Client: The target is the DUF1415 domain-containing protein, from Bacteria.
Target sequence: MVVGLNLCPFSHNVIAQDQVYYAICDATIDAQLKQFYVNELQRLLGANENDVATSLLMFTRGLEEFDDYLDLLDWFQQLLEKAELTEHVQLASFHPQYQFEGVAANDLSHFTNRSPYPTIHLLRQDQMTKALAHVLDPKKIYIDNIKTLNKLGRQQVEALCPWGK
Starting nanobody, numbered sequentially along the chain: QVQLQESGGGLVQAGGSLRLSCAASGSIFYINPAGWYRQAPGKEREFVAAISRGGSTIYADSVKGRFTISRDNAKNTVYLQMNSLKPEDTAVYYCAVVDLNRAGFPYWGQGTQVTVSS

A model of the two together, with the target as the first chain:
């Protein structure tokens, strides 16, 4: 969904080349959540980036409350740091009720990170740096995305993203 | 809120060197890629160099071999060492951090002027 509106400039090309791995987790127990995360980190880092450029970890059970999702996200970030993998992988966050800290609750920019399920995006650090070399004006992509959201208006954005209300 | 502050610009003779620094506030800096862009009068802003958290670097062809980007994650600072400067390097240099968790939102510094005289 986020890529369908062209809202993330770094993922659009890899989806077009079928290089996104979608992993689904229905666990609610911490030990199982951790094992799922570790397994998917190993899958991404062990795969050729031309085969798996990036991974989306989608959580189909639990985490409906945004605060609980943020606790998981913080925990996964700490695990990444303890494993000394932050040089290779970065996390991005998506949730049906996503809200940016310090931004008004009704601001349409929140929809850039709203998704059908709580989701953690595993990004390769090297690919993100390479993408910057090909983007002549990264500000333009963000501005165009915000203009698209504003032009559609809240009612149309909510209709396109019924899970993000 | 992320704030970026560039320093180190100035006037230099062709063939000379300058070192630019960009200090960032906030945690977003050390987890995202950072880079340098420049804009000469009457031209579009162009990419100069970028560096990942892990130290992987990419350079524009026009600066390869002359410019070196580096970062100190503990100080939330990115550097651009510019050697063998040419008059065509004259531009306002901008530090940028791209928030990968916010649809690629770019945080820009205010810019620092680099002028290379012949």
């Amino acid at each position: 969904m986020v890529v369908g509106l062209n809202l993330c400039p770094f993922s659009h090309n890899v989806i077009a080349q079928d290089q996104v791995y979608y992993a689904i987790c229905d666990a609610t127990i911490d030990a199982q959540l951790k094992q799922f995360y570790v397994n998917e980190l190993q899958r991404l880092l062990g795969a050729n980036e031309n085969d798996v450029a990036t991974s989306l970890l989608m959580f189909t059970r639990g985490l409906e409350e945004f605060d609980d999702y943020l606790d998981l996200l913080d925990w996964f970030q700490q695990l990444l740091e303890k494993a000394e993998l932050t040089e290779h992988v970065q996390l991005a966050s998506f949730h049906p009720q996503y809200q940016f800290e310090g931004v008004a609750a009704n601001d349409l920019s929140h929809f850039t990170n709203r998704s059908p399920y709580p989701t953690i995006h595993l990004l390769r650090q090297d690919q993100m740096t390479k993408a910057l070399a090909h983007v002549l004006d990264p500000k333009k992509i963000y501005i165009d995305n915000i203009k698209t959201l504003n032009k559609l208006g809240r009612q149309q954005v909510e209709a396109l993203c019924p899970w993000g209300k | 809120q992320v704030q970026l502050q560039e320093s180190g610009g100035g006037l230099v003779q062709a063939g000379g060197s300058l070192r630019l620094s960009c200090a960032a506030s906030g945690s977003i800096f050390y987890i995202n890629p950072a880079g340098w862009y420049r804009q000469a009068p009457g031209k579009e802003r162009e990419f100069v160099a970028a560096i990942s958290r892990g130290g992987s670097t990419i350079y524009a062809d026009s600066v390869k071999g002359r410019f070196t980007i580096s970062r100190d994650n503990a100080k939330n600072t990115v550097y651009l060492q510019m050697n063998s400067l040419k008059p065509e390097d004259t531009a306002v240099y901008y530090c940028a951090v791209v928030d990968l968790n916010r649809a690629g939102f770019p945080y820009w510094g205010q810019g620092t002027q680099v002028t290379v005289s012949s």
Every structure and every binding outcome discussed here is computed, and none has been measured in a laboratory.

Client: The first mutation is A to I at position 103, in CDR3 of the nanobody. How does it fare?

Consultant: It is a poorer predicted binder, so the starting design remains the parent. In that parent, the small A103 side chain rests against target T112. With I103 the model no longer settles on a trustworthy bound arrangement, so there are no new contacts to read. A plausible reason is size: the branched I side chain may be too bulky for a spot that A fills comfortably.

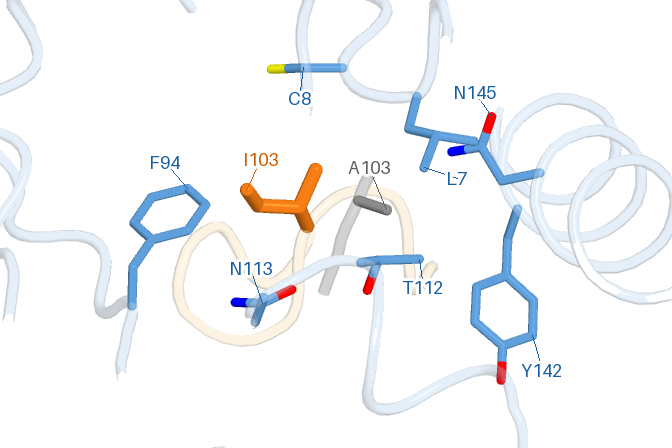
A to I at position 103, with the old side chain in gray, the new one in orange and target residues including T112, N113 and Y142 in blue. Each close-up shows one of several predicted models, with close polar atoms joined by dashes; the discussion ignores those that don't recur across predictions.

Client: Next is I to Y at position 58, in CDR2. What does that do?

Consultant: Predicted affinity is higher, and this design becomes the parent. The old I58 makes purely nonpolar contact with target T129 and A133. Y58 still touches T129, reaches K130, and its side chain hydrogen-bonds to the backbone of target D126. Some contacts disappear elsewhere: binder S52 gives up its contact with target Q125 and its backbone hydrogen bond to T129, and A103 leaves T112. The gain probably reflects what Y offers and I cannot, a polar hydroxyl on a broad aromatic ring.

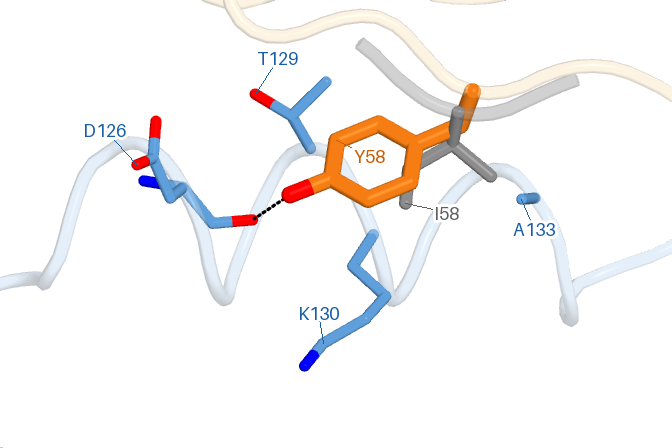
I to Y at position 58, beside target residues D126, T129, K130 and A133.

Client: From that parent, two mutations come together: P to S at position 33 in CDR1, and F to Y at position 105 in CDR3. Do they help?

Consultant: Computed binding is essentially unchanged, so the parent stays. P33 touches target T129; S33 keeps that contact and adds a hydrogen bond to the same residue. At position 105, F and Y both lie against target Y142. Nearby, binder N32 picks up contact with target Q90 and Q125, including a hydrogen bond to Q125. The contacts alone don't explain why these additions bring no net benefit, but the pair is at least tolerated.

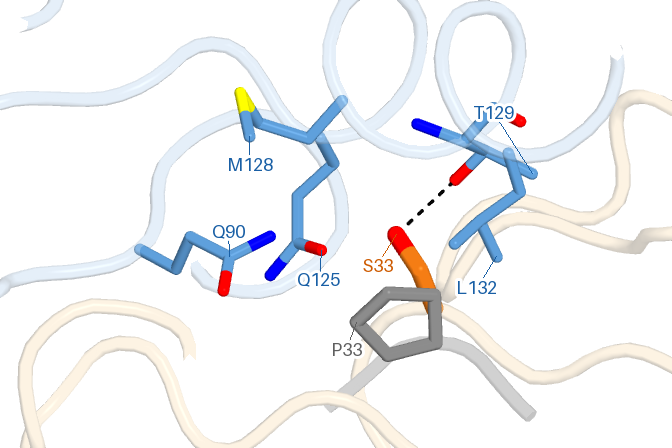
P to S at position 33, with target residues Q90, Q125, M128, T129 and L132.

Client: Now two CDR2 mutations: A to K at position 50 and Y to R at position 58. What is the result?

Consultant: Together they are predicted to be severely damaging, and the parent is kept. A50 only grazes target T129, while Y58 supplies the hydrogen bond to the D126 backbone and the contacts with T129 and K130. The model finds no dependable placement for the double mutant. One likely problem is charge, since both changes bring a positive side chain into a region that includes target K130. The two were not tried separately, so the blame can't be divided.

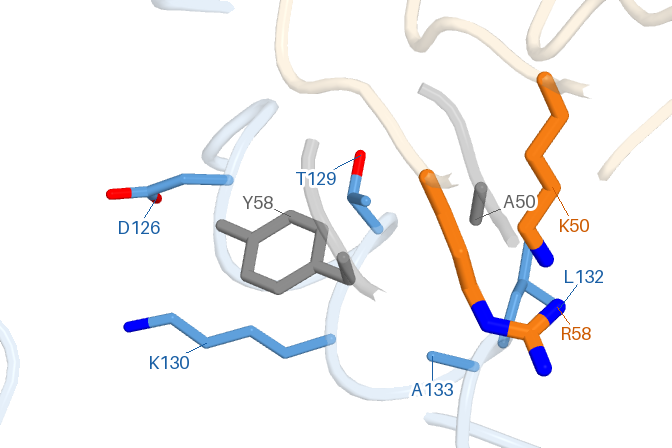
Y to R at position 58 and A to K at position 50, near target residues D126, T129, K130, L132 and A133.

Client: Four mutations follow: N to R at position 32, P to N at position 33, V to M at position 98 and R to N at position 102. How does the set perform?

Consultant: Computed binding falls steeply, and the parent stands. Before the change, N32 hydrogen-bonds to target Q90, P33 touches T129, V98 sits against L132 and P138, and R102 lies along F100. None of these can be traced in the new design, because its bound pose is unreliable. The swap at position 32 may contribute by replacing a compact, neutral amide with a long, charged side chain. With four changes at once, though, no single one can be held responsible.

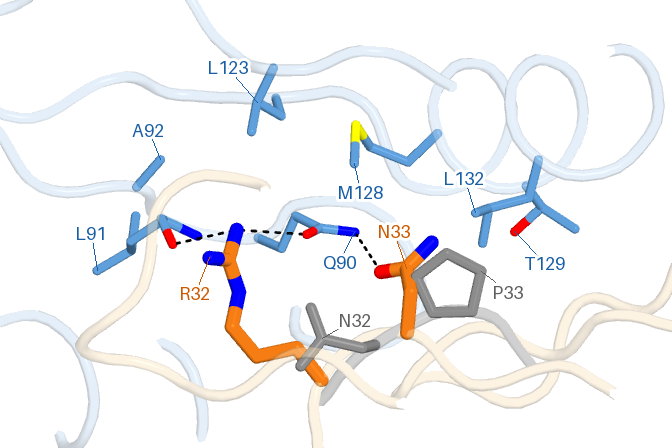
P to N at position 33 and N to R at position 32, with target residues Q90, L91, A92, L123, M128, T129 and L132.

Client: What about position 33 by itself, with P to R?

Consultant: This single mutation is predicted to diminish binding drastically, so the parent is unchanged. P33 is a small side chain resting on target T129, and once R replaces it the model loses confidence in how the nanobody docks. The likely obstacle is a long, positively charged side chain where a small one sits well. That reading agrees with the earlier round in which S, also small, is tolerated here alongside a change at position 105.

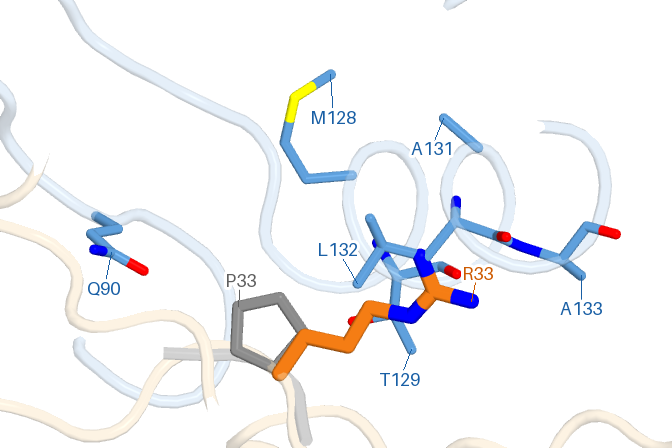
P to R at position 33, laid onto the parent's pose, with target residues Q90, M128, T129, A131, L132 and A133.

Client: The next round combines S to A at position 52 in CDR2 with three CDR3 mutations: R to P at position 102, F to L at position 105 and P to L at position 106.

Consultant: That combination is a far poorer predicted binder, and the parent carries on. S52 hydrogen-bonds to target D126 and touches T129. R102 lies against F100, F105 against Y142, and P106 against K139. The model gives no clear picture of where the four replacements end up. One probable cost is at position 52, because A has no hydroxyl with which to keep the bond to D126. How much each of the other changes matters remains open.

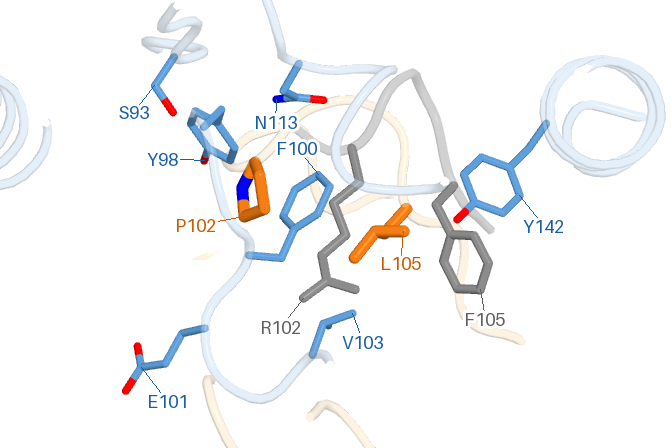
R to P at position 102 and F to L at position 105, laid onto the parent's pose, with target residues including Y98, F100, N113 and Y142.

Client: Then comes L to P at position 100, in CDR3, on its own.

Consultant: It is predicted to be neutral, and the parent is retained. L100 touches target F10, Q90, L123 and M128, whereas P100 keeps only Q90. Binder P106 also lets go of K139. In exchange, N32 gains contact with Q90 and a hydrogen bond to Q125, and P33 reaches M128. These new contacts may offset the nonpolar ones that are lost.

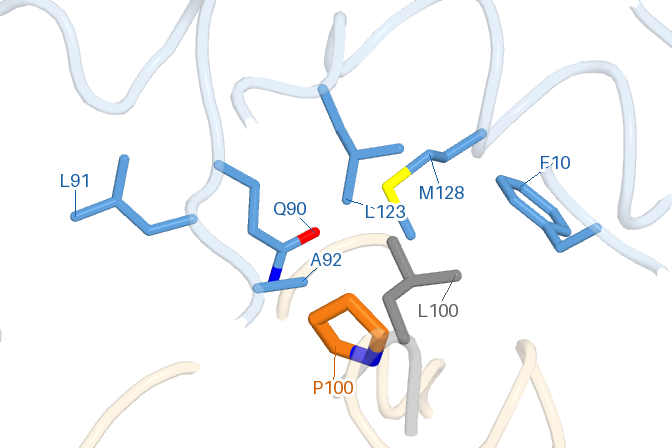
L to P at position 100, with target residues F10, Q90, L91, A92, L123 and M128.

Client: Two more together: S to W at position 52 and R to L at position 102.

Consultant: The pair is predicted to be highly damaging, so the parent holds. In it, S52 contributes a hydrogen bond to target D126 and contact with T129, and R102 lies against F100. No believable set of contacts emerges for W52 or L102. W is much larger than S, so crowding at position 52 is a reasonable suspicion, but the change at position 102 could matter as well.

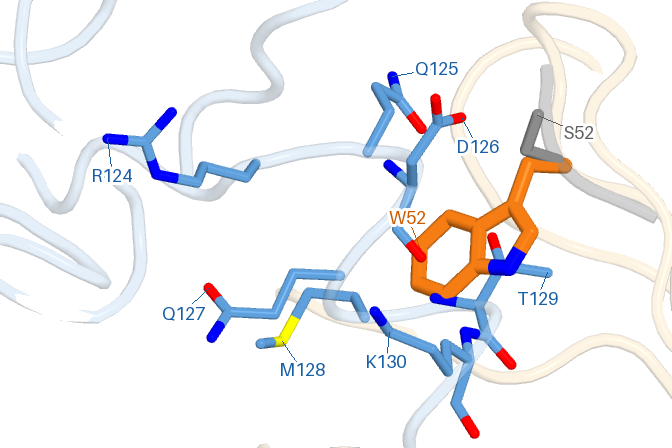
S to W at position 52, laid onto the parent's pose, with target residues R124, Q125, D126, Q127, M128, T129 and K130.

Client: Another set of four: A to P at position 50, Y to F at position 58, N to D at position 101 and P to V at position 106.

Consultant: Predicted affinity is much lower, and the parent is kept. The parent has a great deal at stake here. Y58 bonds to the D126 backbone, and P106 touches K139. The N101 side chain hydrogen-bonds to target S93 and Y98, while its backbone bonds to N113. The variant yields no pose worth interpreting. F lacks the hydroxyl that Y58 uses, which may account for part of the drop, but the round can't separate that from the other three changes.

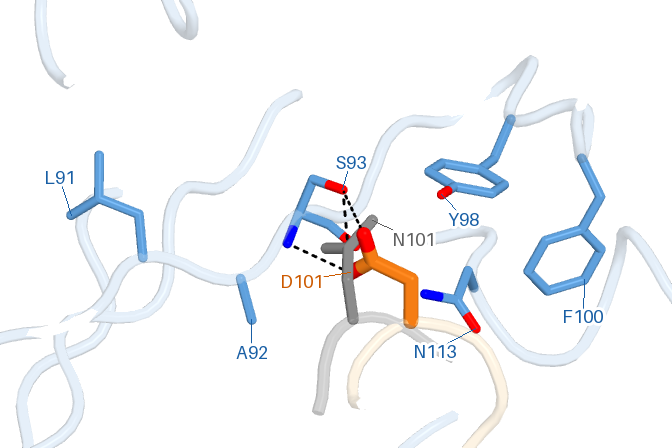
N to D at position 101, with target residues L91, A92, S93, Y98, F100 and N113.

Client: Next, L to A at position 100 goes with F to P at position 105.

Consultant: Computed binding goes down, and the parent remains. A100 still touches target Q90 and M128 but no longer F10 or L123, and P105 stays against Y142. P33 gains M128, while P106 loses K139. Trimming position 100 is not an obvious culprit, since P there gives up even more contacts without a predicted penalty. Losing the aromatic ring at position 105 may matter more, though the pair is not tested apart.

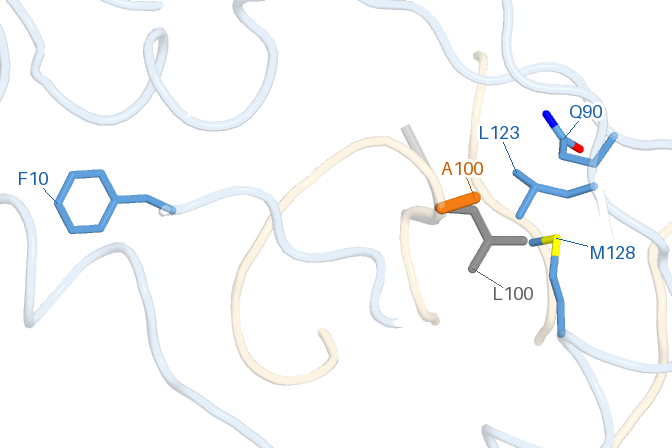
L to A at position 100, with target residues F10, Q90, L123 and M128.

Client: And P to F at position 106, alone?

Consultant: It is tolerated, with no real change in predicted binding, so the parent stays. P106 sits on target K139. F106 turns instead to a nonpolar group, F10, L132 and P138. That looks like a natural home for an aromatic ring, yet the contacts don't show why it fails to raise predicted affinity.

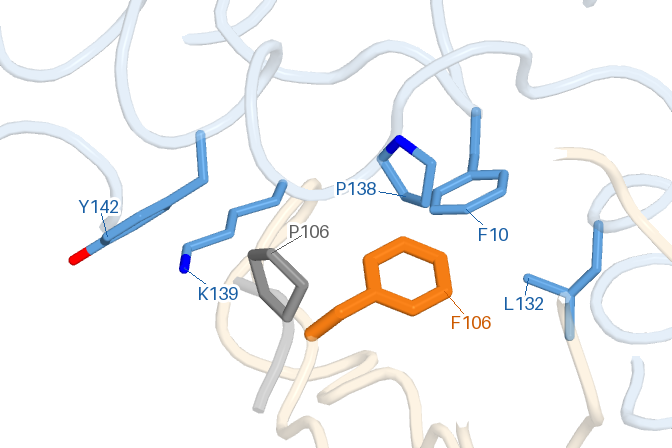
P to F at position 106, with target residues F10, L132, P138, K139 and Y142.

Client: The next four mutations are P to S at position 33, V to L at position 98, L to P at position 100 and A to G at position 103.

Consultant: Together they are predicted to be advantageous, and this design becomes the new parent. S33 hydrogen-bonds to target T129, through both its side chain and its backbone. L98 keeps L132 and exchanges P138 for M128. P100 retains only Q90, and G103, like A103 before it, makes only marginal contact. Elsewhere, Y30 gains a hydrogen bond to Q77 and N32 gains one to Q125. The added polar bonding in CDR1 may be part of the benefit. L to P at position 100 is neutral alone in the earlier background, so the gain probably depends on the other changes or on the combination.

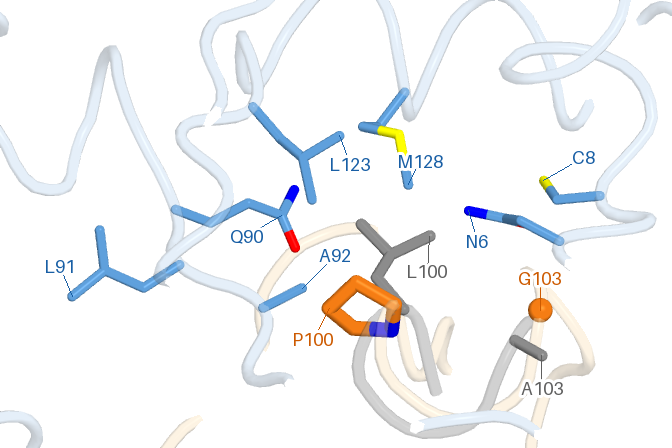
L to P at position 100 and A to G at position 103, with target residues N6, C8, Q90, L91, A92, L123 and M128.

Client: From this new parent, F to T at position 29 in CDR1 is paired with P to F at position 106.

Consultant: The pair is predicted to boost binding, and it takes over as the parent. F29 has no steady contact with the target, and T29 only grazes E81. P106 touches target P138, while F106 moves onto Y142. Binder F105 shifts from K139 and Y142 to L132 and P138, Y37 gains P138, and S33 loses its bond to the T129 backbone. Two aromatic rings meeting at F106 and target Y142 could be favorable. Still, the same F is neutral alone in an earlier parent, so the T at position 29 or the changed background may be important.

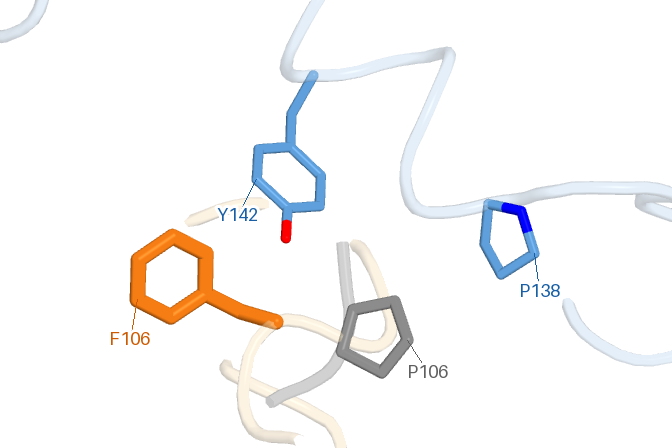
P to F at position 106, with target residues P138 and Y142.

Client: Last, N to L at position 101. What happens?

Consultant: It is a poorer predicted binder, so the parent is not replaced. N101's side chain hydrogen-bonds to target S93 and Y98, and its backbone bonds to N113. L101 touches L73, Q77 and L91 instead, with backbone hydrogen bonds to L91 and S93. The whole pose shifts: R102 loses F100 and F105 loses L132, although F47 and A50 gain L132. The likeliest cost is that a nonpolar L side chain can't replace the hydrogen bonds made by N.

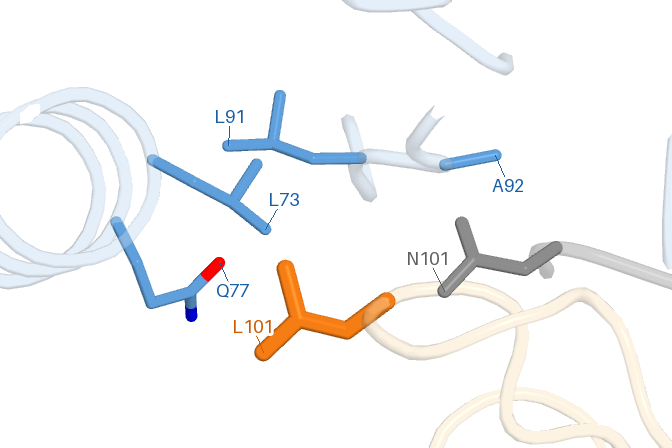
N to L at position 101, with the old binder laid onto the new pose, near target residues L73, Q77, L91 and A92.

Client: Which design is the overall best?

Consultant: The one carrying T at position 29 and F at position 106, together with S33, Y58, L98, P100 and G103 from the earlier gains. Its predicted affinity is far higher than that of the starting design.
Final sequence: QVQLQESGGGLVQAGGSLRLSCAASGSITYINSAGWYRQAPGKEREFVAAISRGGSTYYADSVKGRFTISRDNAKNTVYLQMNSLKPEDTAVYYCAVLDPNRGGFFYWGQGTQVTVSS

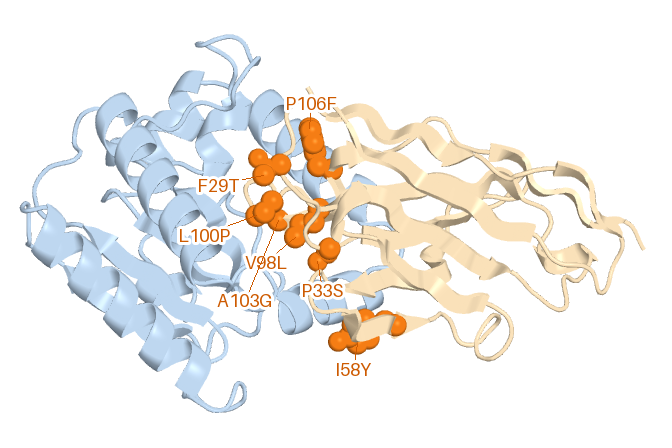
The whole final complex, with the target in pale blue, the nanobody in pale orange and the side chains that differ from the start as orange spheres.

Client: So what does this target want from a binder?

Consultant: The predictions favor small or polar CDR1 and CDR2 side chains around target Q125, D126 and T129. N32 bonds to Q125, S33 to T129, and S52 and S56 to D126, while R53 bonds to T86. At position 33, S is tolerated or part of a gain, whereas R alone is severely damaging. Position 58 favors Y, the clearest single improvement. R and F there appear only in failing combinations, so their own effects are uncertain.

In CDR3, position 101 favors N for its polar bonds to S93 and Y98, and L there lowers predicted binding. L98 suits the nonpolar patch of M128 and L132. F105 and F106 place aromatic rings near L132, P138 and Y142, but F106 pays off only in company. P100 is acceptable, and position 103 is best kept small, since I is unfavorable.

The predictions advise against bulk or positive charge at position 33, and caution against changing S52 or R102, although every replacement there is tested only within a group. One feature remains untested: in the framework, binder E44 and R45 lie near target D137 and K139, pairs of like charge that may be worth relieving.